Client: Which surface of the target does the binder cover?

Consultant: Mainly the end of a helix and the loop after it, plus part of a second helix. The target is a UDP-glucose/GDP-mannose dehydrogenase C-terminal domain-containing protein from Pseudomonadota, and the binder is a nanobody. Every structure and outcome here is computed, and none is measured.

Client: Here is the target: MGQYVADRVARAMMKRGFPVVGSRILVLGLTFKENCPDIRNSKVVDVINALRDYNAIVDVHDPLADPDETKSEYGFSPAQSLPDTSNYEAIVVAVAHREYLDLGAQRLRALGKDGAVLFDVKAVFPKSDSDGRL

And the starting nanobody: QVQLQESGGGLVQAGGSLRLSCAASGNTDSIIYMGWYRQAPGKEREFVAGIADDRTGYADSVKGRFTISRDNAKNTVYLQMNSLKPEDTAVYYCAAVDEETLRYYWGQGTQVTVSS

The predicted pose of the binder on its target:
């Protein structure tokens, strides 16, 4: 699962002429399920680790994931606010929190560079609005 | 295996131009991406430009000055570097990615030095 998602994201990035090594990837959502603060048994960590094995720089956002608990459990802390830059080569929607659905695919793409990959792991946006989904 | 050979580096005055070439040989049928990275002394290797089919990507610091292109018949990518600045001084590495393994192959590097 995690390696498969990471491979799909990397392939999509390369087909757009973007790097994978040294690239910036934003992962949205870390909790076990949408709209819930529970981070235990998160499969998103597998995606994050697989992307980091590509030597990508992976930033994680999840306002429901407690930063201290996450650091204790997984060794990193998620951002509580969405970034105000647009320097990501890929955006991966890993958990379908309400705030991501409310923003919509177009606004989420704006967190990345022009032409950035939007990967919709949970398939919650219309198929035409993303560059890959499970 | 894939082997990558860079050429075209050298010493050039600021404002000048250089064209780098990277020839791929070996088992090249499944290469999906080729690109250029660079590394200045004491700095990390950074992305410069990449090409896959007809899609290209550039680092912000080189947009409008550098152009990547590909000759599929020769399995060669080019980096045309115009309006060169001293901060472009680095070893330039060619990179290629195999579709099956998604692993990067690297060339040996070619030195580009831009003097003021």
């Amino acid at each position: 699962m995690g390696q498969y998602v990471a491979d799909r994201v990397a392939r999509a990035m390369m087909k757009r002429g973007f790097p994978v090594v040294g690239s910036r990837i934003l992962v949205l959502g870390l909790t076990f399920k949408e709209n819930c603060p529970d981070i235990r048994n998160s499969k998103v960590v597998d995606v994050i680790n697989a992307l980091r094995d590509y030597n990508a720089i992976v930033d994680v956002h999840d306002p429901l994931a407690d930063p201290d608990e996450t650091k204790s459990e997984y060794g990193f802390s998620p951002a509580q606010s969405l970034p105000d830059t647009s320097n990501y080569e890929a955006i991966v929607v890993a958990v379908a929190h309400r705030e991501y659905l409310d923003l919509g695919a177009q606004r989420l793409r704006a967190l990345g560079k022009d032409g950035a990959v939007l990967f919709d792991v949970k398939a919650v946006f219309p198929k035409s609005d993303s560059d890959g989904r499970l | 295996q894939v082997q990558l050979q860079e050429s075209g580096g050298g010493l050039v005055q600021a404002g000048g131009s250089l064209r780098l070439s990277c020839a791929a040989s070996g088992n090249t049928d499944s290469i999906i991406y080729m690109g250029w990275y660079r590394q200045a002394p004491g700095k990390e290797r950074e992305f410069v430009a990449g090409i896959a089919d007809d899609r290209t990507g550039y680092a912000d610091s080189v947009k409008g000055r550098f152009t990547i292109s590909r000759d599929n018949a020769k399995n060669t990518v080019y980096l045309q570097m115009n309006s060169l600045k001293p901060e472009d001084t680095a070893v330039y590495y060619c990179a290629a990615v195999d579709e099956e393994t998604l692993r990067y192959y690297w060339g040996q590097g070619t030195q580009v030095t831009v003097s003021s």

Consultant: Numbering runs sequentially along each chain, with no antibody scheme. Edits are always to the binder.

Client: The first round is p.Glu99Tyr, in CDR3. Glu99 makes a salt bridge and a backbone hydrogen bond with target Arg11. How does the variant bind compared with the start?

Consultant: It is predicted to bind more weakly, so the start remains the running best. No reliable pose emerges, but tyrosine lacks the charge for that salt bridge, which may explain the loss.

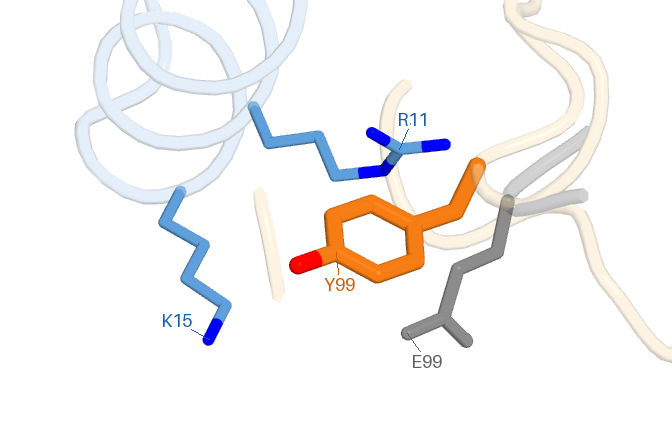
The p.Glu99Tyr edit near target Arg11 and Lys15, with the old side chain gray, the new one orange and target residues blue. These views use one predicted model apiece and draw its polar contacts as dashes; a bond that most other predictions lack is treated as absent in the text.

Client: Next is p.Tyr33Asp/p.Ala52Val/p.Val97Ile/p.Tyr104His, spanning all three CDRs. Tyr33 touches target Met14, Gly17 and Phe18; Ala52 meets target Lys15; Val97 meets target Met14; and Tyr104 hydrogen-bonds to the backbone of target Val20 and Val21. How does this stack up?

Consultant: Far behind the running best in predicted binding, with no dependable placement. Replacing two tyrosines may strip away packing and hydrogen bonds, but no single edit can be blamed.

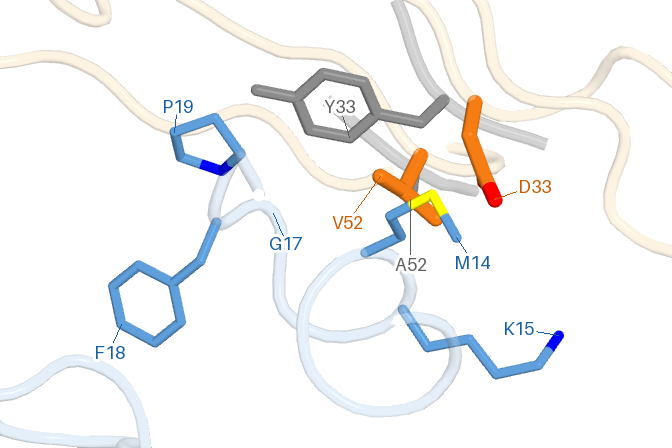
The p.Tyr33Asp/p.Ala52Val edits with target Met14, Lys15, Gly17 and Phe18.

Client: Does p.Arg55Phe/p.Tyr104Trp leave affinity intact? Arg55, in CDR2, lies against target Arg16, while Tyr104 holds the target's loop backbone.

Consultant: No, predicted affinity drops sharply, and the new contacts are uncertain. Tryptophan lacks tyrosine's hydroxyl, a plausible cost, though the phenylalanine could also contribute.

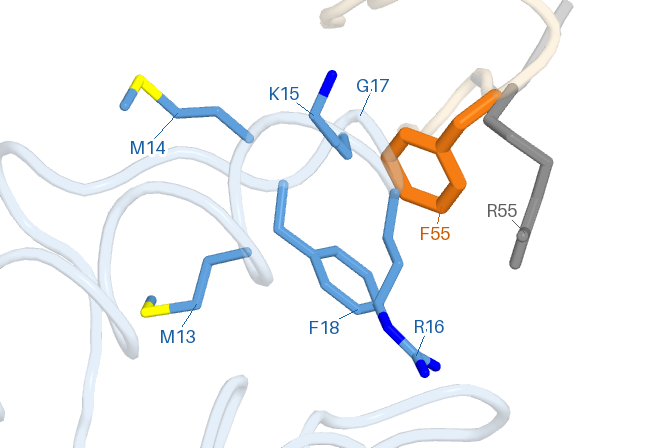
The p.Arg55Phe edit, overlaid on the earlier pose, near target Lys15, Arg16 and Gly17.

Client: Describe the binding of p.Tyr104Ile alone. Besides making its hydrogen bonds, this CDR3 tyrosine rests on target Val21.

Consultant: It is modelled to bind far more weakly than the running best, without settling into a clear pose. Isoleucine is hydrophobic but its side chain cannot hydrogen-bond, suggesting that tyrosine's reach and hydroxyl matter.

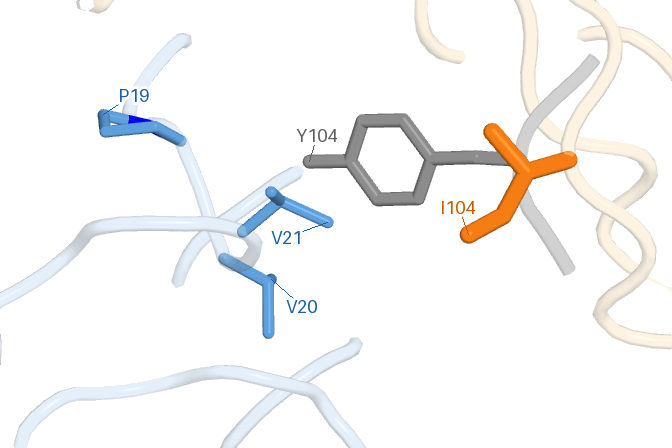
The p.Tyr104Ile edit, overlaid on the earlier pose, beside target Pro19, Val20 and Val21.

Client: How does p.Tyr33His stack up? This is the CDR1 ring lying across target Met14, Gly17 and Phe18.

Consultant: Behind the running best, by prediction. Its placement is unresolved, but a smaller, more polar ring probably covers that nonpolar patch less well.

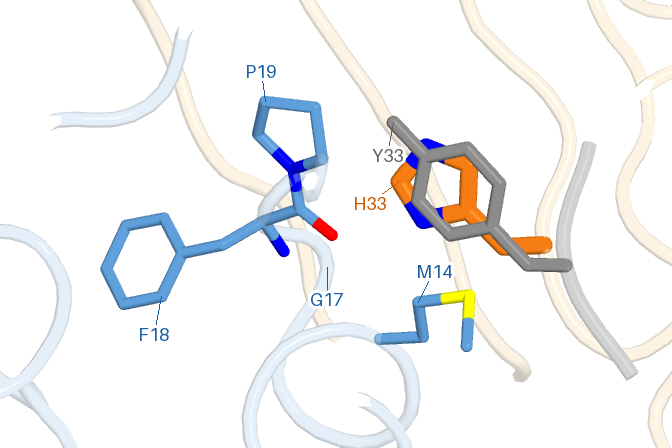
The p.Tyr33His edit with target Met14, Gly17, Phe18 and Pro19.

Client: Does p.Arg55Asn leave affinity intact? The arginine touches target Arg16, putting two positive charges close together.

Consultant: Predicted affinity actually increases, and this becomes the running best. Asn55 still touches target Arg16 and adds a hydrogen bond to the backbone of target Lys15. Both that bond and relief from repulsion probably help.

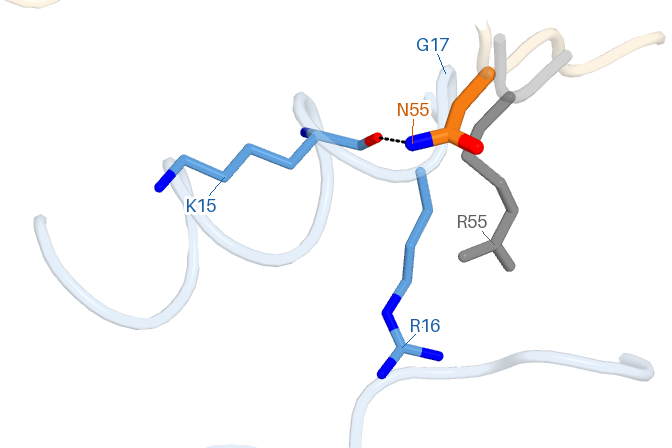
The p.Arg55Asn edit beside target Lys15, Arg16 and Gly17.

Client: Then p.Asn55Asp replaces that asparagine, with its bond to target Lys15. How does it bind by comparison?

Consultant: Far more weakly, the prediction says. Asp55 keeps contact with target Arg16 but loses the hydrogen bond. Aspartate cannot donate to a backbone carbonyl, so a donor seems more valuable here than an opposite charge.

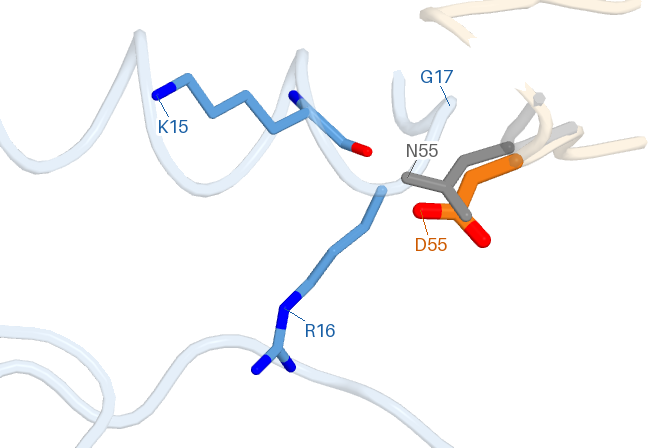
The p.Asn55Asp edit beside target Lys15, Arg16 and Gly17.

Client: And where does p.Asn55Ser stand, at the same spot against target Lys15 and Arg16?

Consultant: Behind in computed binding, so Asn55 stays. Serine keeps both the hydrogen bond and the packing, so the contacts don't explain the gap.

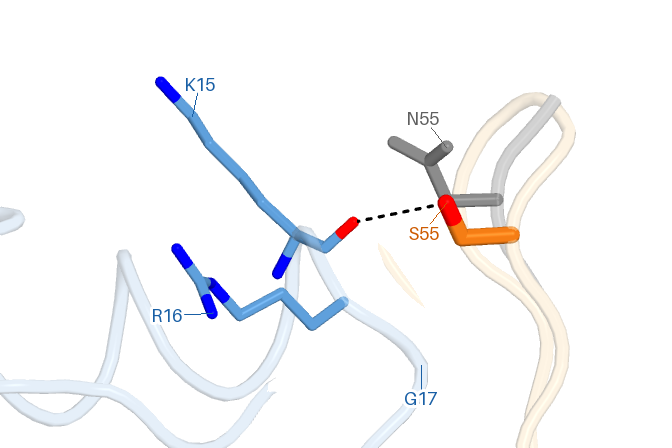
The p.Asn55Ser edit beside target Lys15, Arg16 and Gly17.

Client: Is affinity intact with p.Thr56Ile/p.Val97Ile? Thr56, in CDR2, only grazes target Arg16 and Gly17; Val97, in CDR3, sits against target Met14.

Consultant: No, expected affinity falls steeply, and no trustworthy pose results. A larger residue at binder position 97 might crowd the methionine, but neither edit is tested alone.

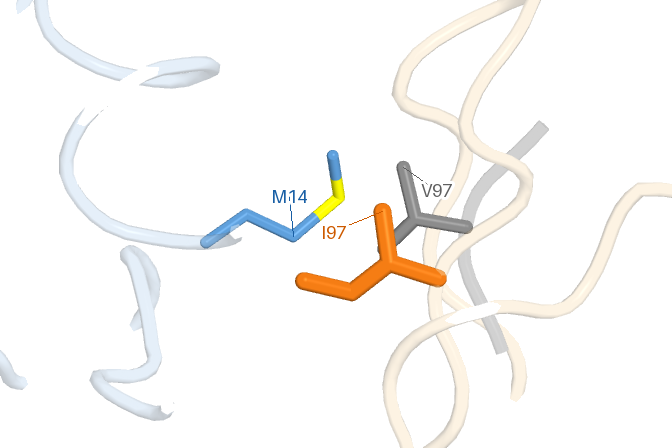
The p.Val97Ile edit next to target Met14.

Client: Describe p.Val97Lys, which changes only that valine against target Met14.

Consultant: It is predicted to bind far more weakly than the running best. The geometry is uncertain, but a long, charged side chain probably suits this hydrophobic contact poorly.

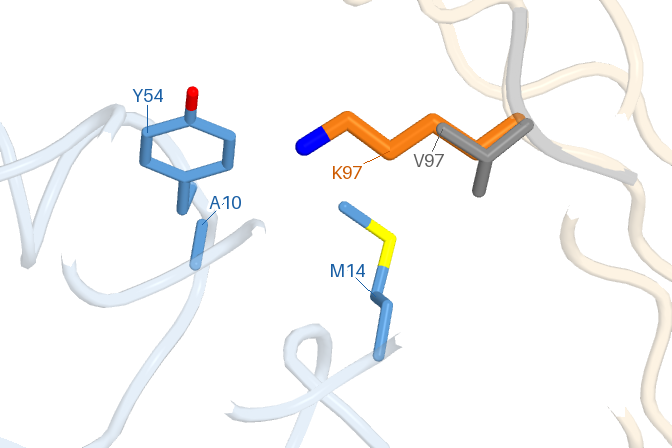
The p.Val97Lys edit, overlaid on the earlier pose, near target Ala10, Met14 and Tyr54.

Client: How does p.Leu102Thr compare? This CDR3 leucine nestles against target Asp7, Arg11 and Tyr54.

Consultant: Far behind in modelled binding. Thr102 touches target Arg11, Met14 and Tyr54, even hydrogen-bonding to the tyrosine, but loses target Asp7. The new bond apparently cannot replace leucine's larger nonpolar surface across the two helices.

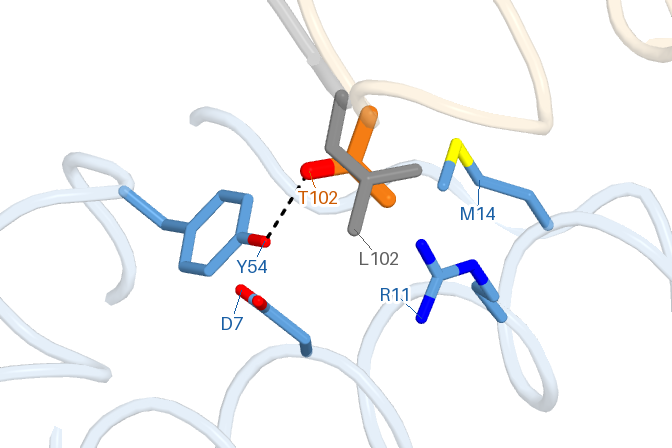
The p.Leu102Thr edit among target Asp7, Arg11, Met14 and Tyr54.

Client: Does p.Tyr33Arg preserve affinity? It replaces the ring over target Met14, Gly17 and Phe18.

Consultant: No, predicted affinity drops a long way, leaving no credible pose. Arginine gives up the aromatic ring and brings positive charge toward an already basic helix, and either could hurt.

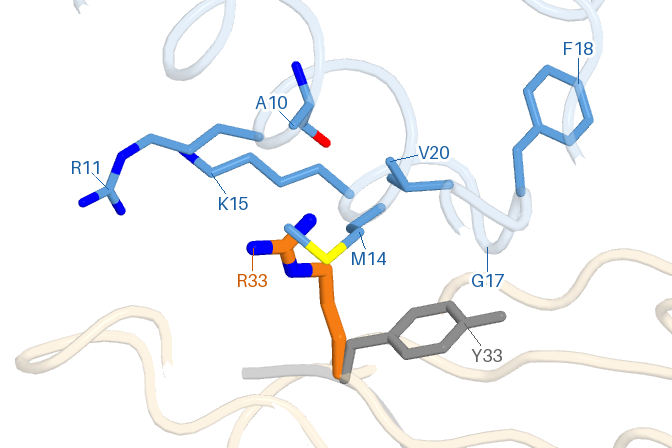
The p.Tyr33Arg edit, overlaid on the earlier pose, near target Arg11, Met14, Lys15 and Phe18.

Client: How does p.Ile32Leu bind? Ile32, in CDR1, contacts target Met14.

Consultant: More tightly, by prediction, making it the running best, with Asn55 retained. Leu32 reaches target Lys15 as well as Met14, although binder Leu102 loses contact with target Arg11. Leucine's different branching may fit the helix surface better.

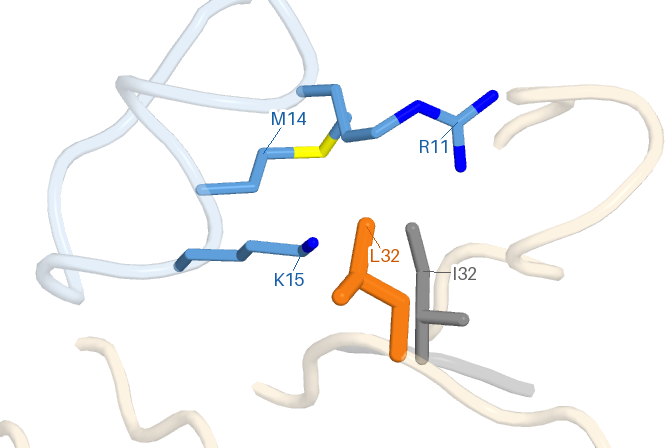
The p.Ile32Leu edit with target Arg11, Met14 and Lys15.

Client: Where does p.Ile51Val land? This CDR2 isoleucine just brushes target Gly17.

Consultant: Roughly level in predicted binding, and it isn't carried forward. Valine brushes the same glycine, so the missing methyl group probably matters little to the interface.

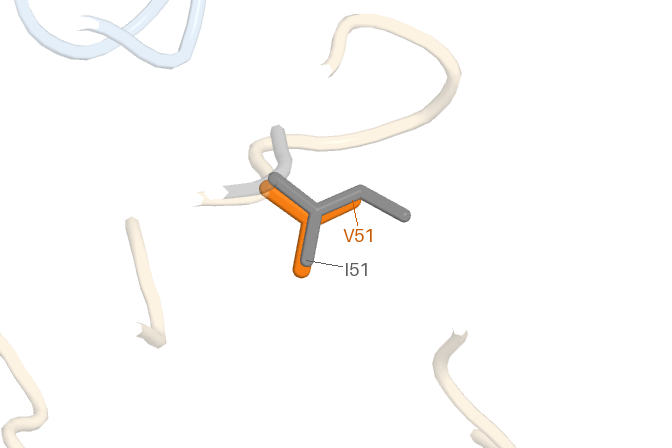
The p.Ile51Val edit, with no target residue close enough to draw.

Client: Does p.Gly50Tyr/p.Asn55Ser/p.Gly57Glu/p.Glu99Trp leave affinity intact? Both CDR2 glycines skim target Gly17, and Gly57 also skims target Arg16. Asn55 bonds to target Lys15, and Glu99 pairs with target Arg11.

Consultant: No, computed affinity drops heavily, and the binder has no well-defined position. The serine is unfavorable alone in an earlier round; crowding by the tyrosine and losing the salt bridge could add to that, in unknown shares.

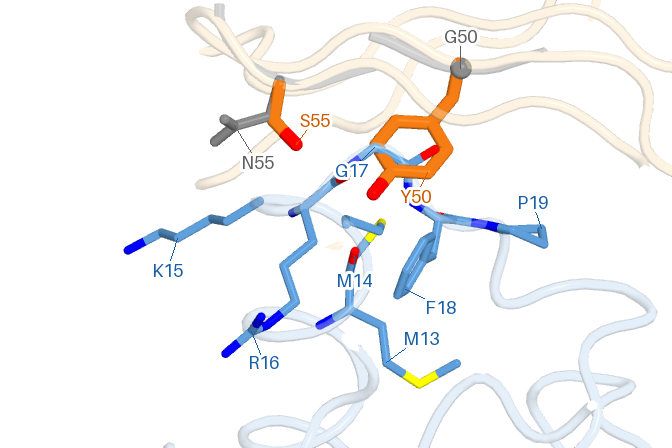
The p.Gly50Tyr/p.Asn55Ser edits, overlaid on the earlier pose, along target Met13 through Pro19.

Client: Describe p.Tyr33Trp/p.Ala52Ser. Tyr33 covers target Met14, Gly17 and Phe18, and Ala52 touches target Lys15.

Consultant: It is predicted to bind more tightly, and both edits join the running best. Trp33 keeps those contacts, reaches target Pro19, and hydrogen-bonds to the backbone of target Gly17 and Phe18. Ser52 still touches target Lys15. The new contacts suggest a benefit from the larger ring, but the two edits aren't separated.

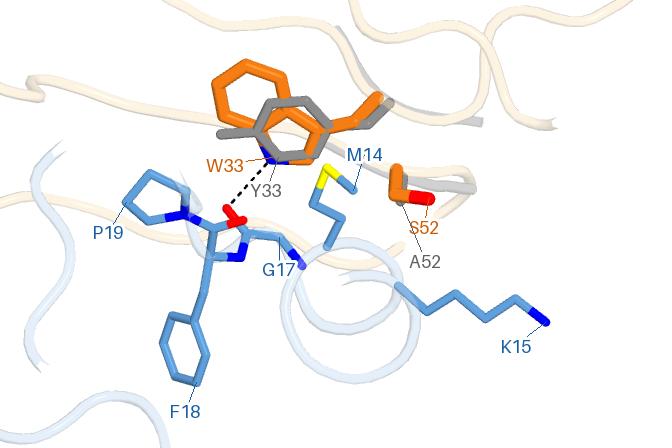
The p.Tyr33Trp/p.Ala52Ser edits with target Met14, Lys15, Gly17, Phe18 and Pro19.

Client: How does p.Ser52Ala/p.Asp54Glu/p.Gly57Arg/p.Val97Pro stack up? Ser52 meets target Lys15, Asp54 in CDR2 has no lasting target contact, Gly57 skims target Arg16 and Gly17, and Val97 meets target Met14.

Consultant: Ahead in predicted binding, so it becomes the running best. Arg57 hydrogen-bonds to the backbone of target Arg16 and Asp114 and lies against target Gly17 and Phe18. Ala52 and Pro97 keep their predecessors' contacts, while Glu54 finds no steady partner. Elsewhere, binder Leu102 gains contact with target Met14, and binder Arg103 bonds to the backbone of target Asp53. The long reach of Arg57 is a plausible contributor, but the gain belongs to the four edits together.

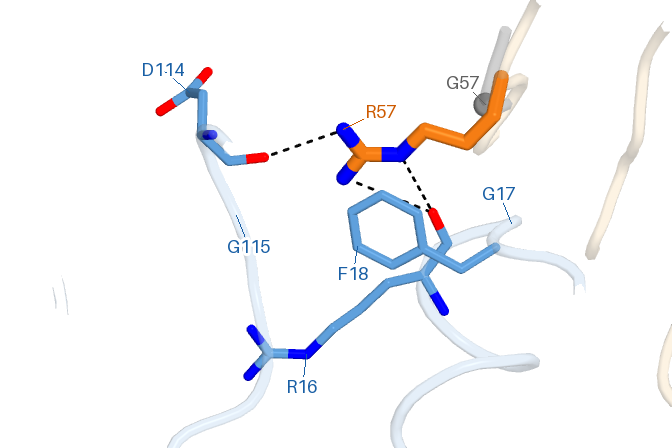
The p.Gly57Arg edit with target Arg16, Gly17, Phe18 and Asp114.

Client: Which design is best overall?

Consultant: That one, predicted to bind far better than the start. It carries p.Ile32Leu/p.Tyr33Trp/p.Asp54Glu/p.Arg55Asn/p.Gly57Arg/p.Val97Pro, with position 52 back to alanine.

Its sequence is: QVQLQESGGGLVQAGGSLRLSCAASGNTDSILWMGWYRQAPGKEREFVAGIADENTRYADSVKGRFTISRDNAKNTVYLQMNSLKPEDTAVYYCAAPDEETLRYYWGQGTQVTVSS

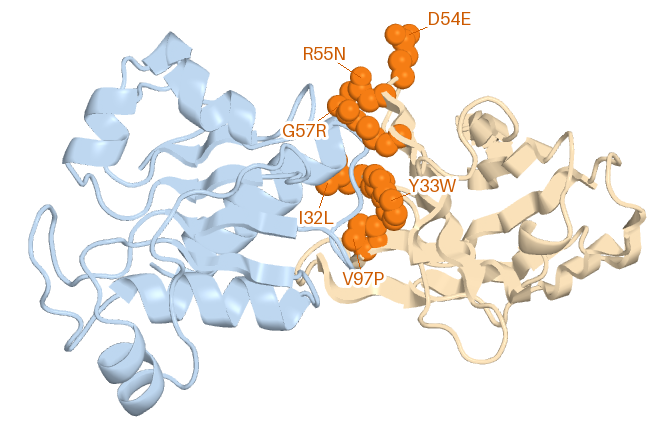
The whole final complex, with the target pale blue, the binder pale orange and side chains that differ from the start as orange spheres.

Client: So what does this target want from a binder?

Consultant: The predictions favor nonpolar cover around target Met14, supplied by binder Leu32, Trp33, Pro97 and Leu102. Position 33 suits a large aromatic ring, position 97 a compact nonpolar residue, and position 102 a leucine spanning both helices.

They also favor hydrogen bonds to the target's exposed backbone from Lys15 to Val21. Binder Asn55 provides a neutral donor at one end, Trp33 and Arg57 serve the middle, and Tyr104 and framework Tyr37 hold the other end. Binder Glu99 is worth keeping beside target Arg11, though only its backbone bond persists in the final model. Framework Phe47 and Trp106 rest on target Pro19 and Val21 respectively, but no round tests them.

On the binder, the predictions argue against charged residues or a smaller ring at 33, lysine at 97, threonine at 102, either charge at 55, aromatic rings at 99, and giving up the tyrosine at 104.